Client: The target is a CheY-like receiver domain from Mucilaginibacter, and the binder is an antibody Fv, numbered sequentially along each chain. How does the starting design sit?

Target: MDKINILVIDDNPIEHTIMQRMFDKFQLFPKASHSLDARLSMDIFEQHYSTLDLIPDVVFLDLNMPDFSGWNFLESFENVYKKIKKPVDIYILTSSIDNKDKRLPDQYPFVKACITKPIKMDTLLNLHSLYHSSKAAS

Starting design: VH: QVQLQQWGAGLLKPSETLSLTCAVYGGSVIGSFLSWIRQPPGKGLEWIGEILDDELILYNPSLKSRVTMSVDTSKNQFSLKVSSVTAADTAVYFCARISASPPPSYVWGKGTTVTVSS VL: QSVLTQPPSASGTPGQRVSISCSGSSSNLGSPFVWWYQQLPGTAPKLLIFYASKRPSGVPDRFSGSKSGTSASLAISGLRSEDEADYYCAAPLRKLASVVFGTGTKVTVL

Consultant: It lies mainly along the target helix running from P13 to K25. At one end, VH CDR-H3 gathers around target I14, while VL F50 and Y51 meet target P13. Midway, VL F33 rests against target H16, T17, Q20 and the strand residue H34, and VH E50 forms a salt bridge with target R21. Farther along, VH L56 and L58 lie against target R21 and K25, and VL R94 pairs with target D24. All structures and binding effects here are computed estimates that only experiments could confirm.

Client: What does VL L93D do? That CDR-L3 leucine has no lasting contact with the target.

Consultant: It is predicted to be helpful, and this variant becomes the parent. The aspartate also stays off the target, but other contacts change: VH E55 now meets target K120 and VL W35 meets target T17, for example, while VL K54 eases off target L36. The benefit is probably indirect.

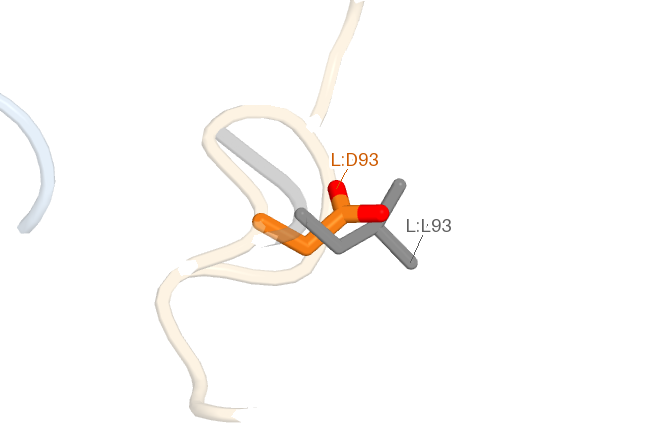
VL L93D, with the old side chain gray and the new one orange; target residues, blue in close-ups, are too distant to appear here. In every panel, a dashed line is a polar contact in that particular model; the text goes by what most predictions agree on, which may be fewer bonds.

Client: What about VH F33Q with VL F33Y? The VH ring touches target I18 and R21, and the VL ring target H16, T17, Q20 and H34.

Consultant: Together they are predicted to be severely damaging, so the parent stays. The variant has no reliable binding pose from which to read contacts. Added polarity may disturb the packing, but this pair cannot tell us which mutation is responsible.

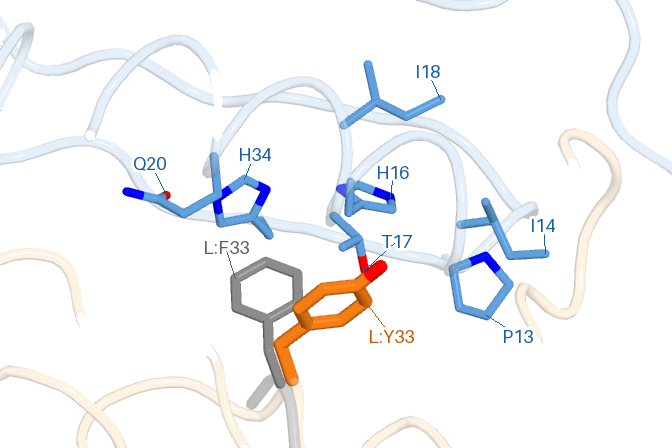
VL F33Y, laid onto the parent's pose, with target residues including H16, T17, Q20 and H34.

Client: And VH E50Y, replacing the CDR-H2 glutamate that pairs with target R21?

Consultant: That is predicted to be very harmful, and the glutamate is kept. Again no dependable pose emerges. Tyrosine is neutral and much bulkier, so it likely deprives the arginine of its countercharge while crowding the space around it.

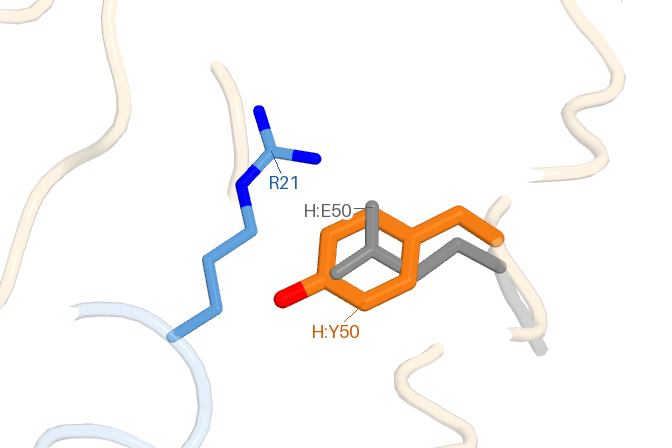
VH E50Y beside target R21.

Client: VH L56 lies against target R21, M22 and K25. How does L56K fare?

Consultant: It is predicted to be highly damaging and is dropped. The lysine makes a backbone hydrogen bond to target K25 and touches target F26, but the pose moves. VH E55 loses target K120 and M121, and VH I57 loses its backbone bond to target K25. Leucine probably suits the methionine and the hydrocarbon stems of the two basic residues, whose charged tips would repel a lysine.

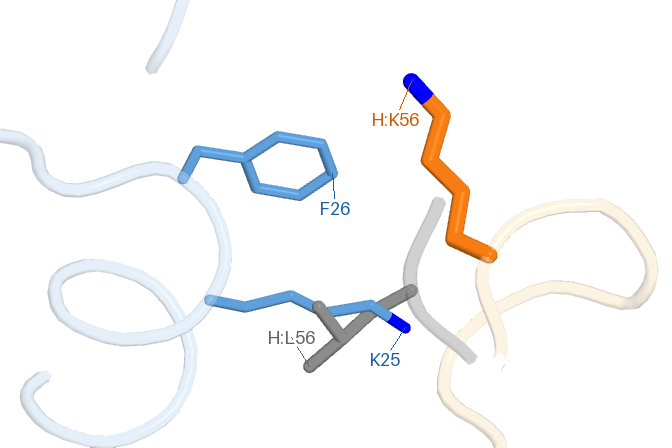
VH L56K with target K25 and F26, the parent laid onto the variant's pose.

Client: What happens with VL Y51L? This CDR-L2 tyrosine touches target P13, H16 and L36.

Consultant: The mutation is predicted to be harmful, so tyrosine stays. Leucine holds on to target P13 and L36 but misses H16, which suggests that the ring's longer reach matters in this parent.

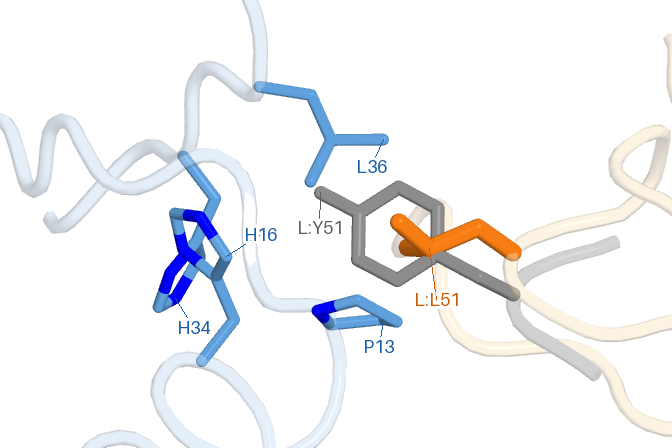
VL Y51L among target P13, H16, H34 and L36.

Client: And VL F33W, enlarging the CDR-L1 ring that spans target H16, T17, Q20 and H34?

Consultant: Tryptophan is predicted to be very damaging and is not kept. It still meets target H16, Q20 and H34, but loses T17, and VL Y51 comes away from target H16. The double ring seemingly cannot settle between helix and strand as phenylalanine does.

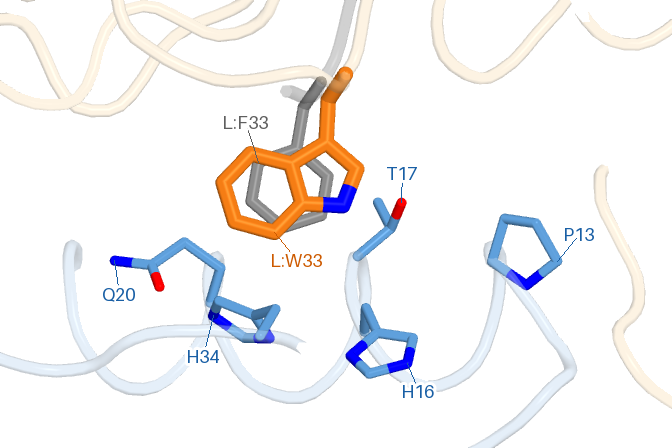
VL F33W with target P13, H16, T17, Q20 and H34.

Client: What about VH F33L, where the CDR-H1 ring rests on target I18 and R21?

Consultant: This one is predicted to be advantageous, and it joins VL L93D in the parent. Leucine only grazes target R21, so direct contacts don't explain the gain. Perhaps a smaller hydrophobic side chain lets its neighbors fit the helix more comfortably.

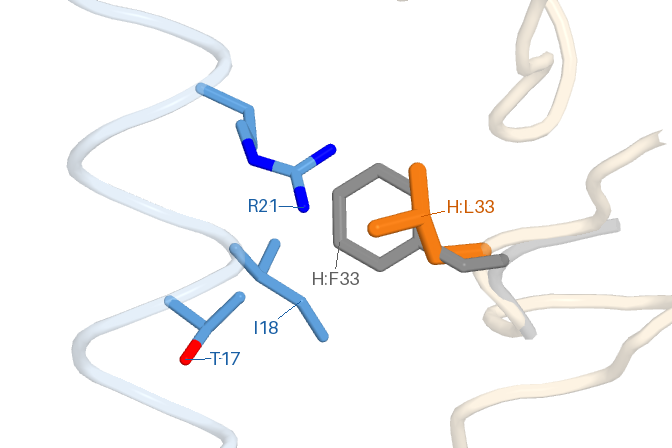
VH F33L near target T17, I18 and R21.

Client: VH L52 in CDR-H2 just brushes target I18 and M22. What does L52H do?

Consultant: It is predicted to be harmful, leaving the parent unchanged. Histidine settles against target I18, but VH E55 loses its salt bridge to target K120, and VL W35 moves from target T17 to I14. A polar ring may be a poor match for this greasy patch, unsettling other contacts.

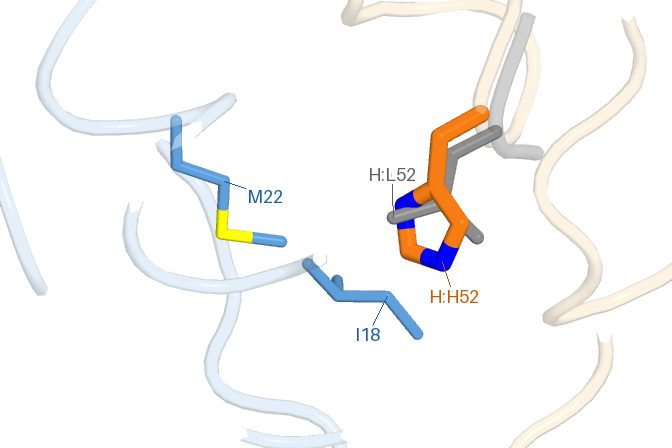
VH L52H beside target I18 and M22.

Client: And VH L52F, at that same lightly touching leucine?

Consultant: Phenylalanine is predicted to be tolerated, with no real gain, so leucine remains. The ring reaches target I18 and P118, and VL A97 meets target D24. Taken with histidine, this suggests that hydrophobic character matters more here than size.

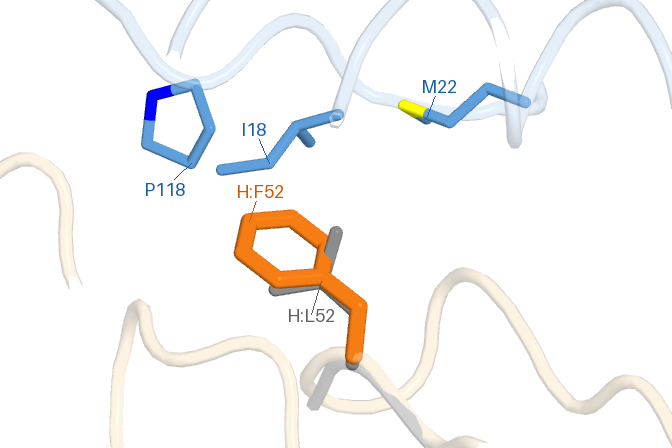
VH L52F with target I18, M22 and P118.

Client: What of VL K54G with VL P92G? The lysine skims target P13 and L36, and the CDR-L3 proline leans on target R21.

Consultant: The pair is predicted to be harmless, about level with the parent, and is not carried forward. Neither glycine keeps a target contact, while VH L58 gains target R21 and VL A97 gains target D24. Those gains may offset the losses, or the old side chains may contribute little.

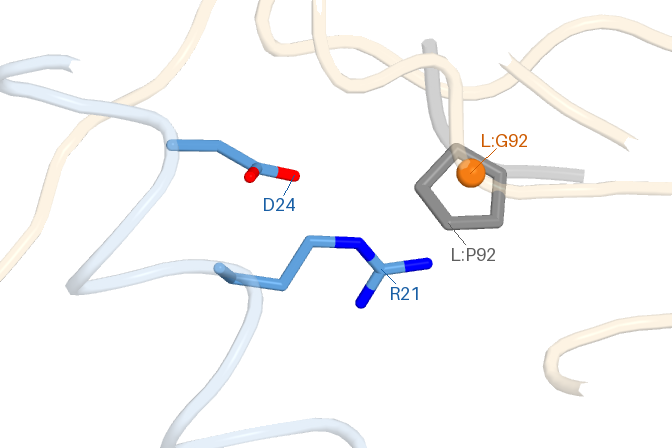
VL P92G near target R21 and D24.

Client: How about VH I98T with VL P92N? The CDR-H3 isoleucine touches target I14, and the proline again target R21.

Consultant: The combination is predicted to be helpful, and both mutations enter the parent. Threonine stays on target I14, while asparagine hydrogen bonds to target R21 and D24. Its amide can both accept and donate hydrogen bonds, which suits those opposite charges. VH L58 and VL A97 also gain the same contacts as in the glycine variant. The new bonds are a plausible reason, but neither mutation can be credited alone.

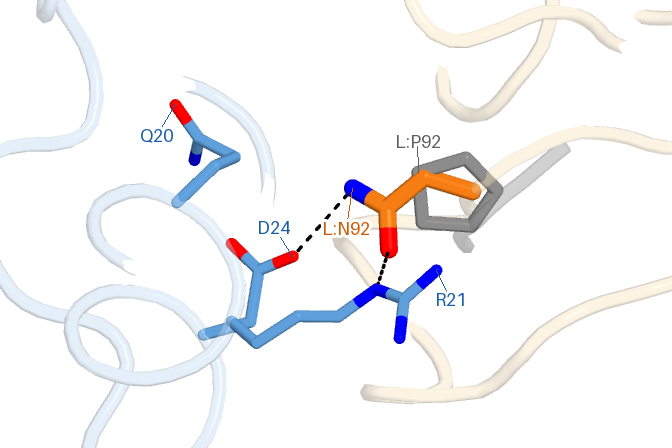
VL P92N with target Q20, R21 and D24.

Client: VL V99 in CDR-L3 makes only glancing contact with target R21. What does V99Q bring?

Consultant: It is predicted to be tolerated but essentially neutral, so valine stays. Glutamine adds a hydrogen bond to target R21. With VH E50 and VL N92 already engaging that arginine, another partner may only repay the cost of shedding water.

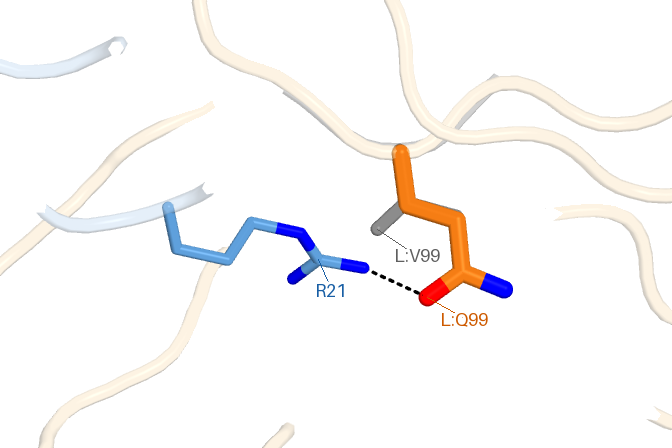
VL V99Q beside target R21.

Client: What does VL Y51L do in the current parent, where the tyrosine touches target P13 and L36?

Consultant: Here it is predicted to be harmless, though with no advantage it is not adopted. Leucine preserves both contacts. This parent's tyrosine no longer lies against target H16, so there is probably less to lose than before. A mutation's effect can depend on the rest of the design.

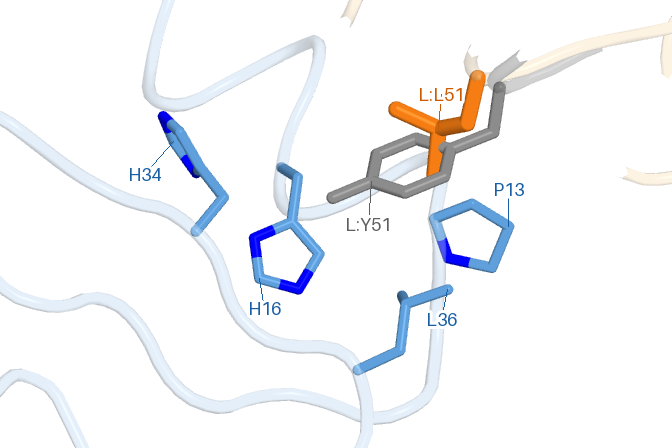
VL Y51L in this parent, with target P13, H16, H34 and L36.

Client: And VH P104W? That CDR-H3 proline scarcely reaches target N12 and I14.

Consultant: Tryptophan is predicted to be tolerated, making little difference, and proline is retained. The large ring covers target N12, P13 and I14. There appears to be room, but the extra packing may be offset by losing proline's restraint on the loop.

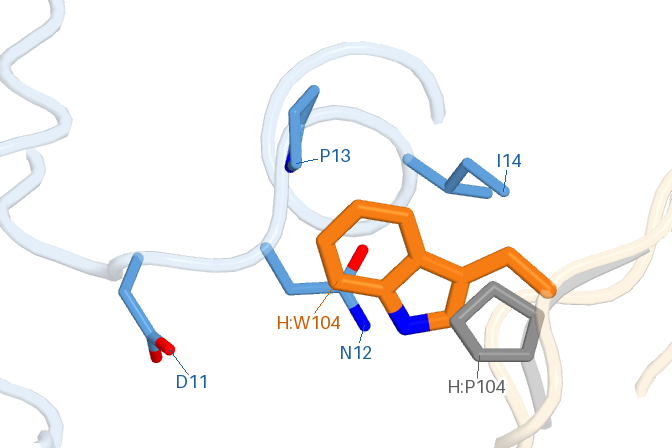
VH P104W with target D11, N12, P13 and I14.

Client: What about VL F33Y by itself? The phenylalanine still contacts target H16, T17, Q20 and H34.

Consultant: On its own it is predicted to be harmful, so phenylalanine stays. Tyrosine keeps target H16, Q20 and H34 and adds a hydrogen bond to H34, but loses T17. VL Y51 also trades target P13 for a bond to the H34 backbone. Like tryptophan, tyrosine may be too large to sit snugly here, and the new bonds apparently do not compensate.

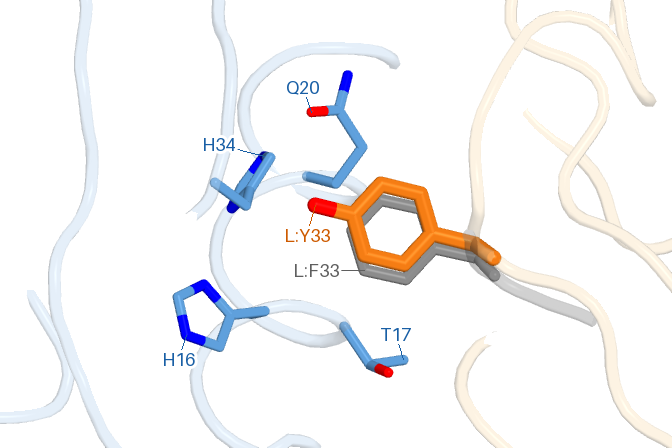
VL F33Y among target H16, T17, Q20 and H34.

Client: And VL F50Y, at the framework residue resting on target P13?

Consultant: That is predicted to be harmless, with no appreciable change, and the parent stands. Tyrosine meets target P13 too, so the ring probably does the work and the hydroxyl adds little.

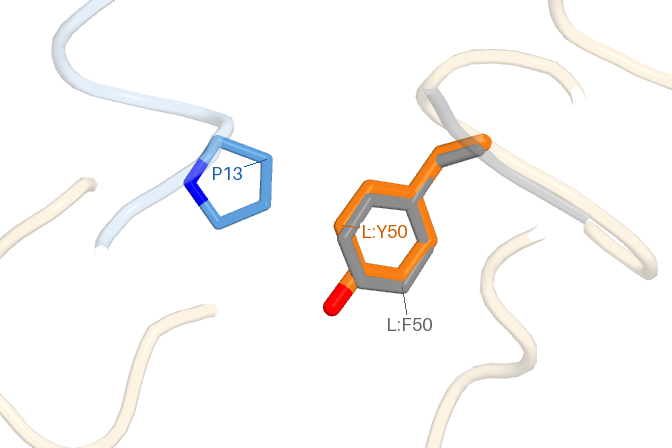
VL F50Y beside target P13.

Client: Which design comes out best overall?

Consultant: The one carrying VH F33L and I98T with VL P92N and L93D. Together these are predicted to be strongly advantageous over the start, and the interface is modelled with confidence.

Final design: VH: QVQLQQWGAGLLKPSETLSLTCAVYGGSVIGSLLSWIRQPPGKGLEWIGEILDDELILYNPSLKSRVTMSVDTSKNQFSLKVSSVTAADTAVYFCARTSASPPPSYVWGKGTTVTVSS VL: QSVLTQPPSASGTPGQRVSISCSGSSSNLGSPFVWWYQQLPGTAPKLLIFYASKRPSGVPDRFSGSKSGTSASLAISGLRSEDEADYYCAANDRKLASVVFGTGTKVTVL

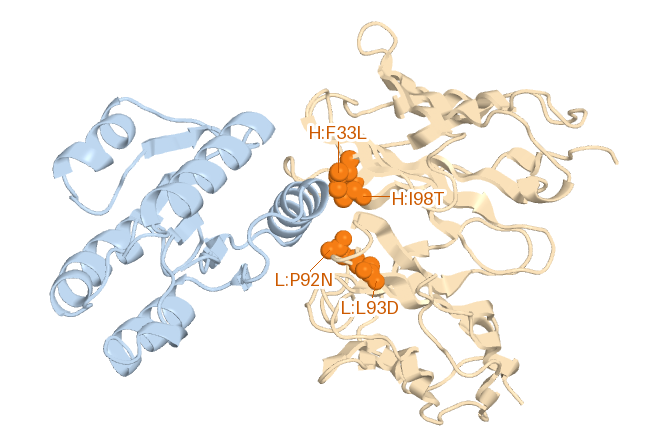
The final complex, with the target pale blue, the binder pale orange and side chains that differ from the start as orange spheres.

Client: So what does this target want from a binder?

Consultant: The predictions favor complementary partners for its charged residues. That means an acid at VH 50 for target R21, supported by VH E55 at target K120, VL R94 at target D24, and the VL N92 amide linking target R21 and D24.

They also favor well-sized hydrophobic side chains: phenylalanine at VL 33 between helix and strand, leucine at VH 56 beside target M22, leucine over phenylalanine at VH 33, and either of those at VH 52. VH T98, A100 and Y106 cover target I14, and tyrosine is the safer choice at VL 51 near target P13. Away from direct contact, aspartate is preferred to leucine at VL 93.

VL 50, VL 99 and VH 104 accept the substitutions described without benefit, so extra contacts alone are a poor guide. The predictions argue against tyrosine at VH 50, a positive charge at VH 56, histidine at VH 52, and a ring larger than phenylalanine at VL 33.